# Mutating a Nanobody Against a SiaC Family Protein

Our target was a SiaC family regulatory phosphoprotein domain-containing protein from Salinivirgaceae, possibly just one domain of it. The binder was a nanobody, and both chains were numbered sequentially from their first residue.

Target sequence: MKPLTIKATRQSPEIYLDAEDGIMKFTGKSRPEDALLFYEPVITWIKQYANNPQPQTKVVFNLEYFNSSTTKVFKSFFECLCQIKEQAKALIIEWHYHEDDEDMQDVGEELASLYGLPFTFIAYNS

Starting nanobody: DVQLQASGGGSVQAGGSLRLSCVASQNISNVILLGWYRQVPGSQRERVALILPFSTKYAGSVEGRFTISRDNAKNSIYLQMNNLKPEDSAVYYCRARFDVFYWGQGTQVTVSS

This is the structural model for those sequences.
């Protein structure tokens, strides 16, 4: 599988997906006008990756903000992560949040609980 | 720029109820983080209730008594406050997270024993 790289905009995050390294990174803000259209290649990519994942997969979320349409798309993404976990492959999920952003920490905790996924919570201050 | 207009505060006897309203000047349908905060003079604002993408969260002191809700068609956020106690007396502020946080101007709630 080829790496998928999407540059950040004011409306959408930087995305880096690499099947050889087993790495997925999301950084920035997500409020795309059409979330389904924007995330379609990302969801297609992870569905294919989840069929034959690396022995270890690392997922990094560093999202300052996202909207309700993004949360709907995240359902498909987190279901694919559950599929990887069910294959007895190592799965490391990092949820980065600003230390002053209690609300975003709570969002990460809600998602981890809802999908039964092992999040590592990483606070930052800069 | 977003304006949040809070209302519904007032004076009530302990055990009573109040319903706070907060109307946004912009569409809130895509907003996933909406909350109510309160502040007593000389203290920091504290979070009372929060709407999350899939649930709601409450301060322990108000859980079971307060209910946060939203009405996207009316661009409104509500706080139903039941079984009010003197300790609930504060200025209540709504907050919405668009790209940045926006605050309402606050509405005073006074609960007398």
């Amino acid at each position: 599988m080829k790496p998928l790289t999407i540059k950040a905009t004011r409306q959408s995050p930087e995305i880096y997906l690499d099947a050889e390294d087993g790495i997925m990174k999301f950084t920035g803000k997500s409020r795309p006008e059409d979330a389904l259209l924007f995330y379609e290649p990302v969801i297609t990519w992870i569905k294919q990756y989840a069929n034959n994942p690396q022995p270890q997969t690392k997922v990094v979320f560093n999202l300052e903000y996202f909207n309700s349409s993004t949360t709907k798309v995240f359902k498909s993404f987190f279901e694919c992560l559950c599929q990887i976990k069910e294959q007895a492959k190592a799965l490391i999920i990092e949820w980065h949040y600003h230390e002053d952003d209690e609300d975003m920490q709570d969002v990460g905790e809600e998602l981890a609980s809802l999908y039964g996924l092992p999040f590592t919570f990483i606070a930052y201050n800069s | 720029d977003v304006q949040l207009q809070a209302s519904g505060g007032g004076s009530v006897q302990a055990g009573g109820s109040l319903r706070l309203s907060c109307v946004a000047s912009q569409n809130i349908s895509n907003v996933i983080l909406l909350g109510w905060y309160r502040q007593v003079p000389g203290s920091q604002r504290e979070r009372v209730a929060l709407i999350l993408p899939f649930s709601t969260k409450y301060a322990g002191s108000v859980e079971g008594r307060f209910t946060i809700s939203r009405d996207n068609a009316k661009n409104s956020i509500y706080l139903q406050m039941n079984n009010l106690k003197p300790e609930d007396s504060a200025v209540y502020y709504c907050r919405a997270r668009f790209d940045v946080f926006y605050w309402g101007q606050g509405t005073q709630v006074t609960v007398s024993s």

The structures were modelled, and every verdict on binding was a forecast resting on a computed score of the interface; nothing was measured.

## The site

The target offered three kinds of surface. One was a helix rich in acid, with Glu102, Asp103, Asp106 and Glu110, broken by greasy Val107, Leu111 and Leu114. Beside it, a loop with Tyr65, Phe66 and Asn67 ran into a helix starting near Ser68. Off to one side sat a small basic patch, Lys29 and Arg31.

In the starting model, the binder's Arg47, Lys57 and Arg95 faced the acids, while its Asp99 faced the basic patch. Its first loop (CDR1) lay along Phe66 to Ser68, and its second (CDR2) covered the greasy part of the acidic helix.

Each mutant was built on the best design so far, which I'll call the incumbent.

## Isoleucine 32 to asparagine

Ile32, in CDR1, packed against the target's Phe66, Asn67 and Ser68. What would a polar side chain do there?

The modelled interaction got stronger, and Asn32 joined the incumbent. Its side chain hydrogen-bonded to the backbone of Phe66 and Asn67 and to the side chains of Ser68 and Thr71. The likely reason is polarity: asparagine could pair with polar groups that isoleucine could only lie against.

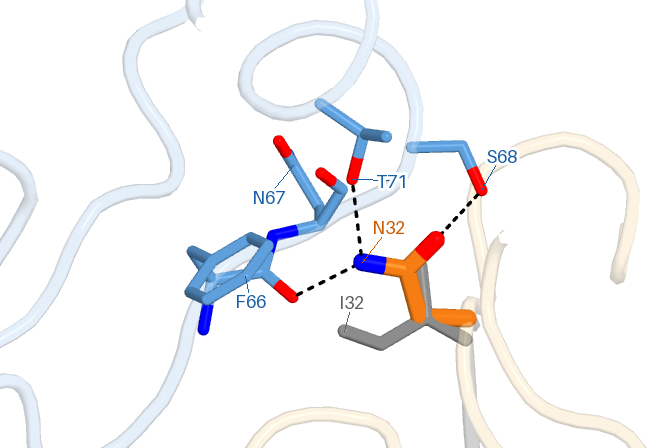
Isoleucine 32 to asparagine, with the old side chain in gray, the new one in orange and the target's Phe66, Asn67, Ser68 and Thr71 in blue. The close-ups each come from a single predicted structure, whose polar contacts are dashed; only those that persist from model to model count as bonds in the text.

## Arginine 97 to asparagine

Arg97, in CDR3, packed on Tyr65, formed salt bridges with Asp101 and Asp103, and hydrogen-bonded to the backbone of Glu64. This mutation gave up the positive charge.

The predicted effect was neutral, so the incumbent kept Arg97. Asn97 still packed on Tyr65, but the salt bridges were gone. Perhaps that charge was worth little here, with other basic residues nearby.

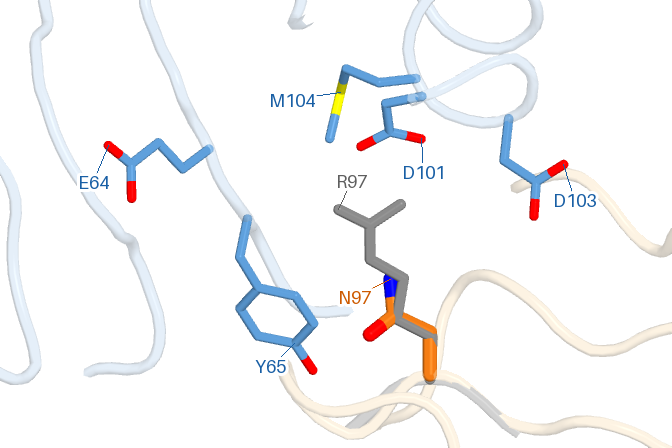
Arginine 97 to asparagine, with the target's Glu64, Tyr65, Asp101, Asp103 and Met104.

## Phenylalanine 54 to tyrosine, with arginine 97 to asparagine

Asparagine 97 came back, now beside a change in CDR2. Phe54 packed on Thr71, Glu110, Leu111 and Leu114, and its backbone hydrogen-bonded to Glu110. Tyrosine kept the ring and added a hydroxyl.

The predicted effect was strongly negative, and the incumbent stood. The model could not place this mutant reliably, so there were no contacts to explain the fall. Asparagine 97 alone had been neutral, which pointed towards Tyr54 or the pairing, without settling it.

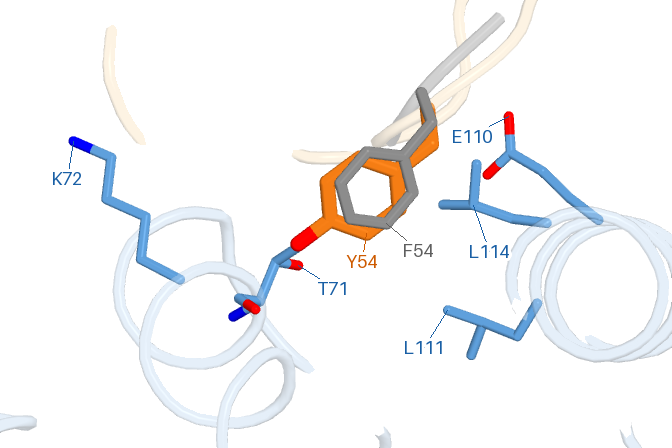
Phenylalanine 54 to tyrosine, laid onto the earlier design's pose, with the target's Thr71, Lys72, Glu110, Leu111 and Leu114.

## Valine 31 to histidine

Val31, in CDR1, only brushed Tyr65 and Ser68. Histidine was larger and polar.

The modelled interaction became much weaker, and Val31 stayed. His31 did gain a hydrogen bond to Tyr65. Its neighbours paid for it: Asn30 lost side-chain hydrogen bonds to the backbone of Ser68 and Ser69, and Asn32 lost one to the backbone of Phe66. The extra bulk probably disturbed a well-fitted loop.

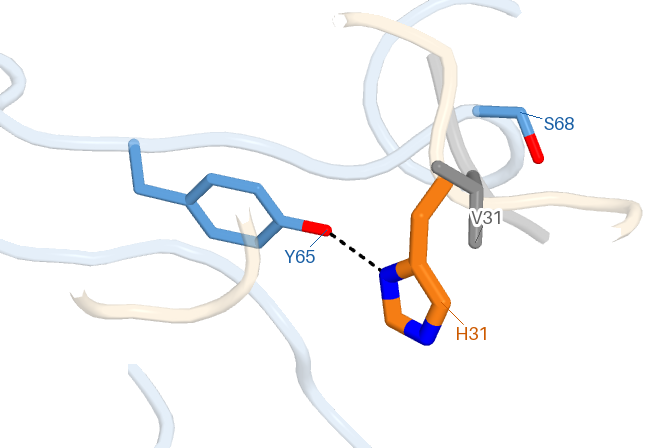
Valine 31 to histidine, with the target's Tyr65 and Ser68.

## Asparagine 32 to isoleucine, leucine 52 to methionine, proline 53 to valine

This mutant restored Ile32, removing Asn32's hydrogen bonds, and changed two CDR2 residues. Leu52 packed on Asp106 and Glu110; Pro53 packed on Val107.

The predicted effect was negative, and none of the mutations carried forward. Met52 touched Asp106, Val107 and Glu110, and Val53 packed on Thr71, so CDR2 contact was not obviously poorer. Losing Asn32's polar contacts may have mattered, though the mutations were not separated.

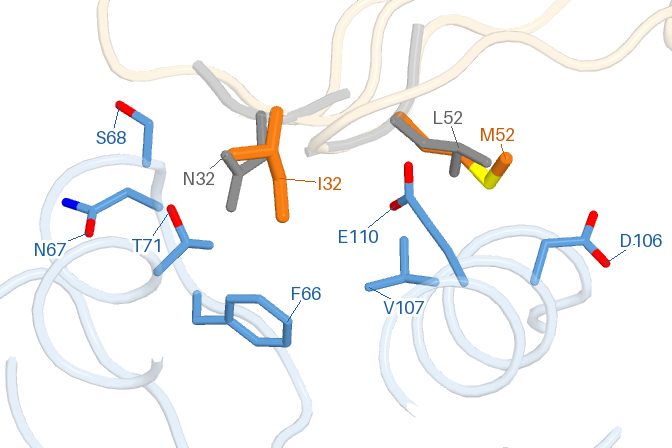
Asparagine 32 to isoleucine and leucine 52 to methionine, with the target's Phe66, Asn67, Ser68, Thr71, Asp106, Val107 and Glu110.

## Lysine 57 to serine

Lys57, in CDR2, packed on Asp106 and formed a salt bridge with it. Serine was short and uncharged.

The modelled interaction weakened sharply, so Lys57 remained. Ser57 made no steady contact with the target, and Arg47 lost its salt bridges with Glu102 and Asp103 as well. The simplest inference is charge: this acidic helix was left with less positive charge facing it.

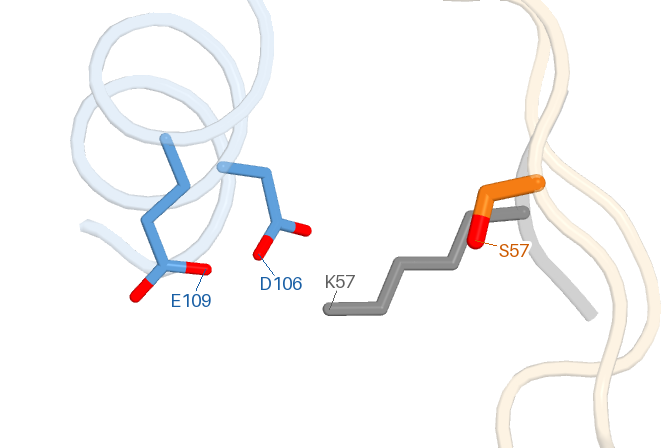
Lysine 57 to serine, with the target's Asp106 and Glu109.

## Aspartate 99 to threonine, phenylalanine 101 to tryptophan

Both residues sat in CDR3. Asp99 formed salt bridges with Lys29 and Arg31, and Phe101 made slight contact with Asp103.

The predicted effect was negative, and the incumbent was unchanged. Thr99 kept a hydrogen bond to Arg31 and packed on Lys29, but had no charge to offer them. That loss is a plausible cause; Trp101, still only grazing the target, could not be ruled out.

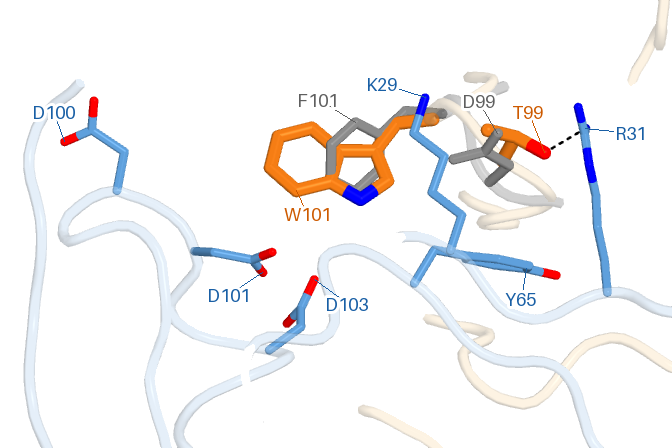
Aspartate 99 to threonine and phenylalanine 101 to tryptophan, with the target's Lys29, Arg31, Tyr65, Asp100, Asp101 and Asp103.

## Phenylalanine 54 to tyrosine, lysine 57 to arginine

Tyrosine 54 returned, this time with arginine replacing Lys57. The old pair covered Thr71, Glu110, Leu111 and Leu114 through Phe54, and Asp106 through Lys57.

Again the modelled interaction got far weaker, and neither mutation was kept. No trustworthy placement emerged, so the contacts could not say why. Arginine preserved the positive charge, so loss of charge was not the explanation.

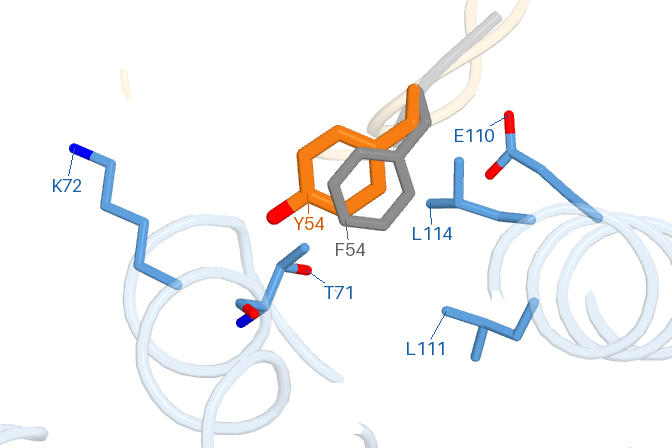
Phenylalanine 54 to tyrosine, laid onto the earlier design's pose, with the target's Thr71, Lys72, Glu110, Leu111 and Leu114.

## Asparagine 32 to isoleucine, arginine 95 to leucine, phenylalanine 98 to asparagine

Here Asn32 and its hydrogen bonds went again. In CDR3, Arg95 held a salt bridge with Asp103, while Phe98 lightly touched Tyr65.

The predicted effect was heavily negative, and the incumbent survived intact. Ile32 packed on Tyr65, Phe66, Asn67 and Val107, and Asn98 packed on Tyr65, yet Leu95 hardly met Asp103. Leucine could not replace arginine's charge, which probably contributed, but the shares could not be divided.

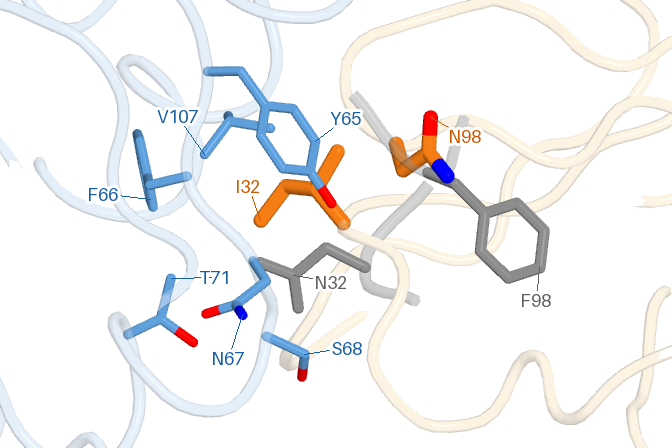
Asparagine 32 to isoleucine and phenylalanine 98 to asparagine, with the target's Tyr65, Phe66, Asn67, Ser68, Thr71 and Val107.

## Serine 55 to arginine

Ser55, in CDR2, hydrogen-bonded to Glu110 through both its backbone and its side chain. Would a positive charge do better beside that acid?

The modelled interaction became much weaker, and Ser55 stayed. Arg55 did form a salt bridge with Glu110, but serine's hydrogen bonds were gone, as was Arg47's salt bridge with Asp103. Size is the likely trouble: a small residue had fitted where a long one did not.

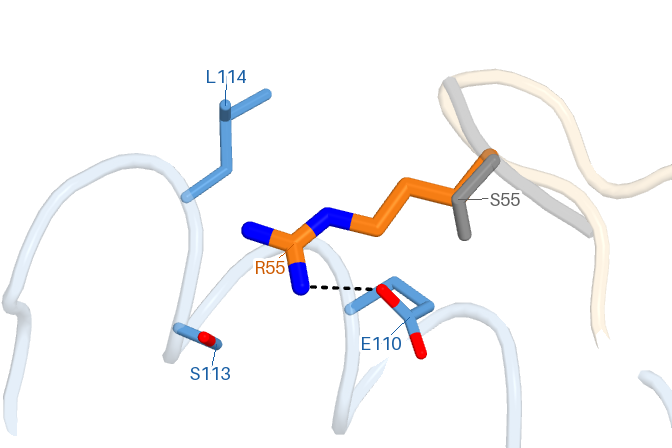
Serine 55 to arginine, with the target's Glu110, Ser113 and Leu114.

## Phenylalanine 101 to aspartate

Phe101 was back, alone this time, with its slight contact to Asp103. The mutation put a negative charge near a negative residue.

No real change was predicted, and Phe101 was retained. Asp101 had no lasting contact with the target, which suggests that it sat too far out for its charge to matter much.

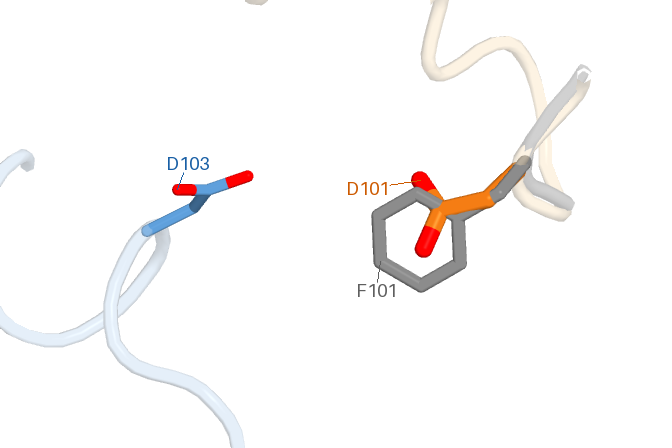
Phenylalanine 101 to aspartate, with the target's Asp103.

## Phenylalanine 101 to methionine

The same Phe101, grazing Asp103, now gave way to a flexible greasy side chain.

The prediction was level once more, and the incumbent held. Met101 also just grazed Asp103. A few contacts elsewhere disappeared, including Arg47's salt bridge with Asp103, without a visible penalty. With so little contact to begin with, the side chain here probably counted for little.

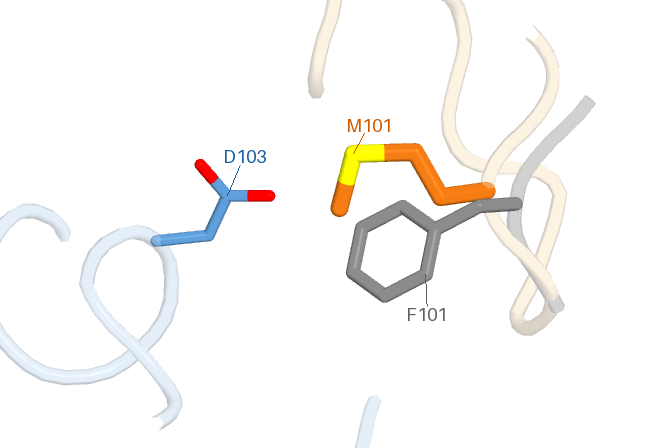
Phenylalanine 101 to methionine, with the target's Asp103.

## Asparagine 30 to aspartate, proline 53 to leucine, arginine 97 to asparagine

In CDR1, Asn30 packed on Asn67 and hydrogen-bonded to the backbone of Ser68 and Ser69. Pro53 packed on Val107, and Arg97 had its familiar contacts with Tyr65 and the acids.

The predicted effect was positive, and all these mutations entered the incumbent. Asp30 kept its neighbours and added a hydrogen bond to Asn67. Leu53 reached Phe66, Thr71, Val107 and Leu111. Leucine's larger greasy surface may have helped, but the gain belonged to the combination.

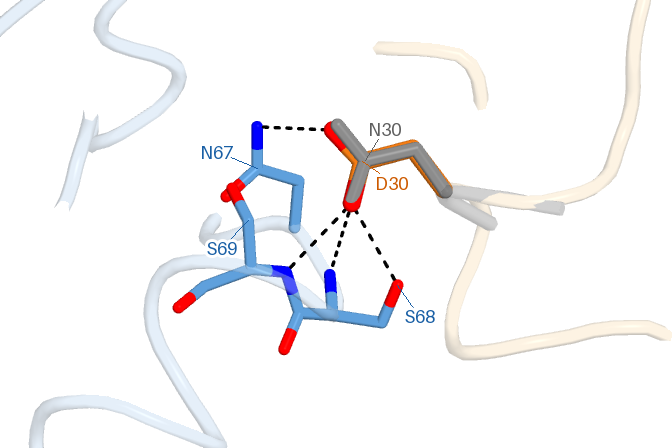
Asparagine 30 to aspartate, with the target's Asn67, Ser68 and Ser69.

## Leucine 33 to asparagine, phenylalanine 54 to threonine, lysine 57 to histidine

Leu33, in CDR1, packed on Asp103 and Val107. Phe54 covered Thr71, Glu110 and Leu114, and Lys57 bridged to Asp106.

The modelled interaction weakened greatly, and the incumbent stood. Asn33 hydrogen-bonded to Asp103, Thr54 lost steady contact, and His57 merely skimmed Glu110. Smaller or more polar side chains probably surrendered greasy contact, though no single mutation could be blamed.

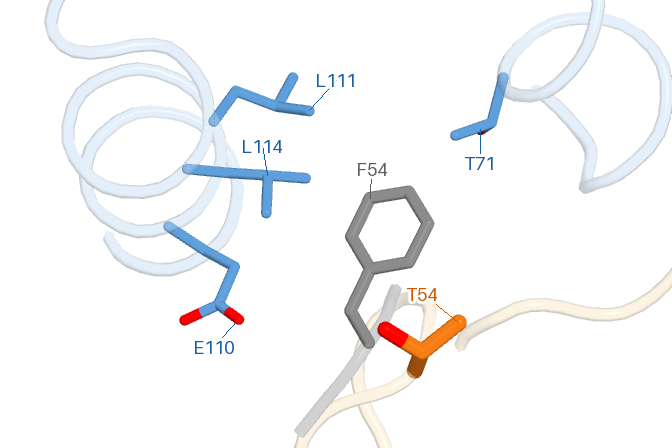
Phenylalanine 54 to threonine, with the target's Thr71, Glu110, Leu111 and Leu114.

## Aspartate 30 to glutamate, phenylalanine 54 to tyrosine

Asp30 hydrogen-bonded to Asn67 and to the backbone of Ser68 and Ser69. Phe54 still packed on Thr71, Glu110 and Leu114. Tyrosine 54 now met a different background.

This time the modelled interaction got stronger, and both mutations were adopted. Glu30 also hydrogen-bonded to the Ser69 side chain, perhaps because it was longer. Tyr54 was placed confidently and kept Phe54's contacts. Which mutation brought the gain, and why tyrosine now settled, stayed unresolved.

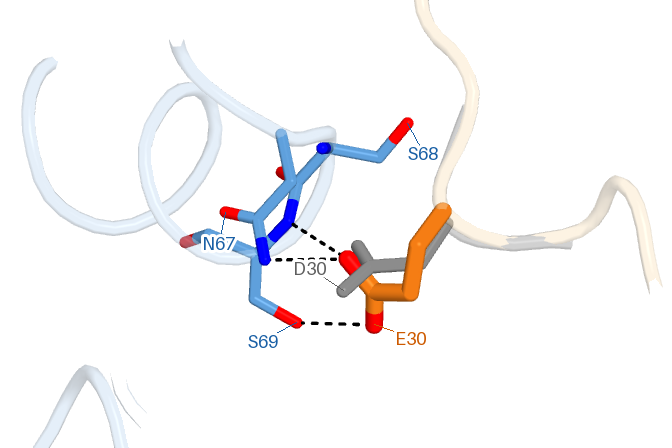
Aspartate 30 to glutamate, with the target's Asn67, Ser68 and Ser69.

## Glutamate 30 to serine, leucine 33 to serine, leucine 52 to proline

Glu30 held Asn67, Ser68 and Ser69. Leu33 packed on Asp103 and Val107, and Leu52 on Asp106, Val107 and Glu110.

The predicted effect was strongly negative, and none was accepted. Ser30 kept only backbone pairing with Ser68, Ser33 met Asp103 but not Val107, and Pro52 barely reached Glu110. Shorter side chains likely left surface uncovered; the separate costs were unknown.

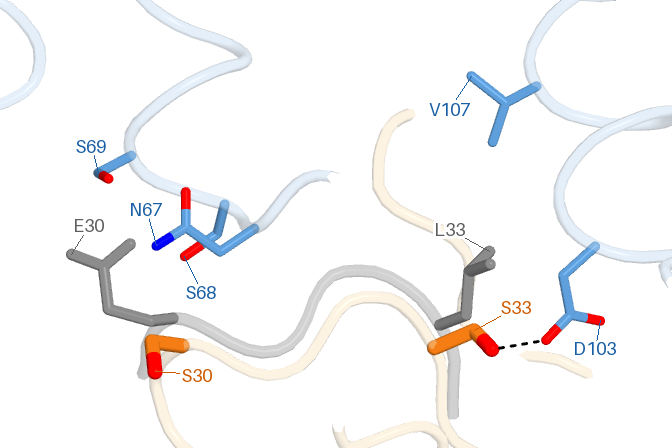
Glutamate 30 to serine and leucine 33 to serine, with the target's Asn67, Ser68, Ser69, Asp103 and Val107.

## Serine 55 to proline, asparagine 97 to aspartate

Ser55 still hydrogen-bonded to Glu110 through backbone and side chain, and Asn97 packed on Tyr65.

The modelled interaction became far weaker, and both old residues stayed. The mutant had no dependable pose. Proline lacks serine's hydroxyl, so it could not have replaced that side-chain hydrogen bond, but Asp97 may have contributed too.

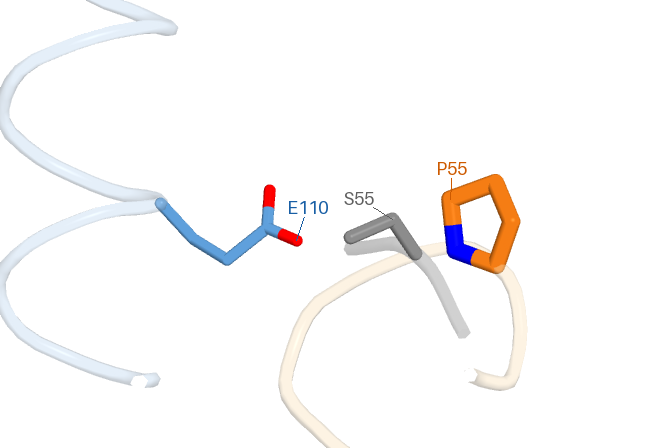
Serine 55 to proline, with the target's Glu110.

## The design that stood

The best design overall was the mutant that brought in Glu30 and Tyr54, on top of Asn32, Leu53 and Asn97. Its interaction was predicted to be far stronger than the starting design's.

Final nanobody: DVQLQASGGGSVQAGGSLRLSCVASQNISEVNLLGWYRQVPGSQRERVALILLYSTKYAGSVEGRFTISRDNAKNSIYLQMNNLKPEDSAVYYCRANFDVFYWGQGTQVTVSS

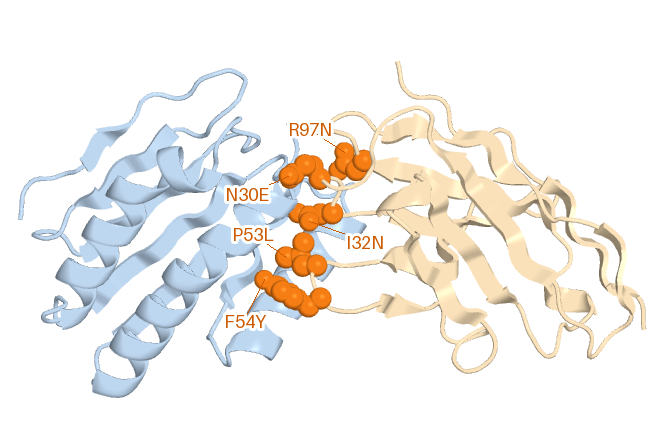
The whole final complex, with the target in pale blue, the binder in pale orange and the side chains that differ from the start as orange spheres.

## What this target wanted from a binder

Along Phe66 to Thr71, the predictions favoured polar side chains. Asn32 had the clearest support, having improved the design alone. Asp30 and then Glu30 arrived in improving combinations, so their own worth was less certain. Between them, Val31 was best left alone, at least as against histidine.

Against the acidic helix, they favoured positive charge. Lys57 was clearly preferred to serine, while Arg95 lost only in company and Arg47 was never tested. Not every charge counted: Arg97 gave way to asparagine without cost.

Around Val107, Leu111 and Leu114, greasy or aromatic cover looked best: Leu33, Leu52, Leu53 and an aromatic residue at 54. Tyrosine there depended on its setting, failing in earlier combinations and succeeding in a later one. Beside Glu110, position 55 wanted small serine; arginine fared much worse despite its matching charge.

Asp99 suited Lys29 and Arg31, though its replacement was tested only alongside another mutation. Position 101 tolerated aspartate and methionine, so it offered little leverage. The things to avoid were bulk in the tightly fitted loops, loss of charge at Lys57, and trading greasy cover for short polar side chains.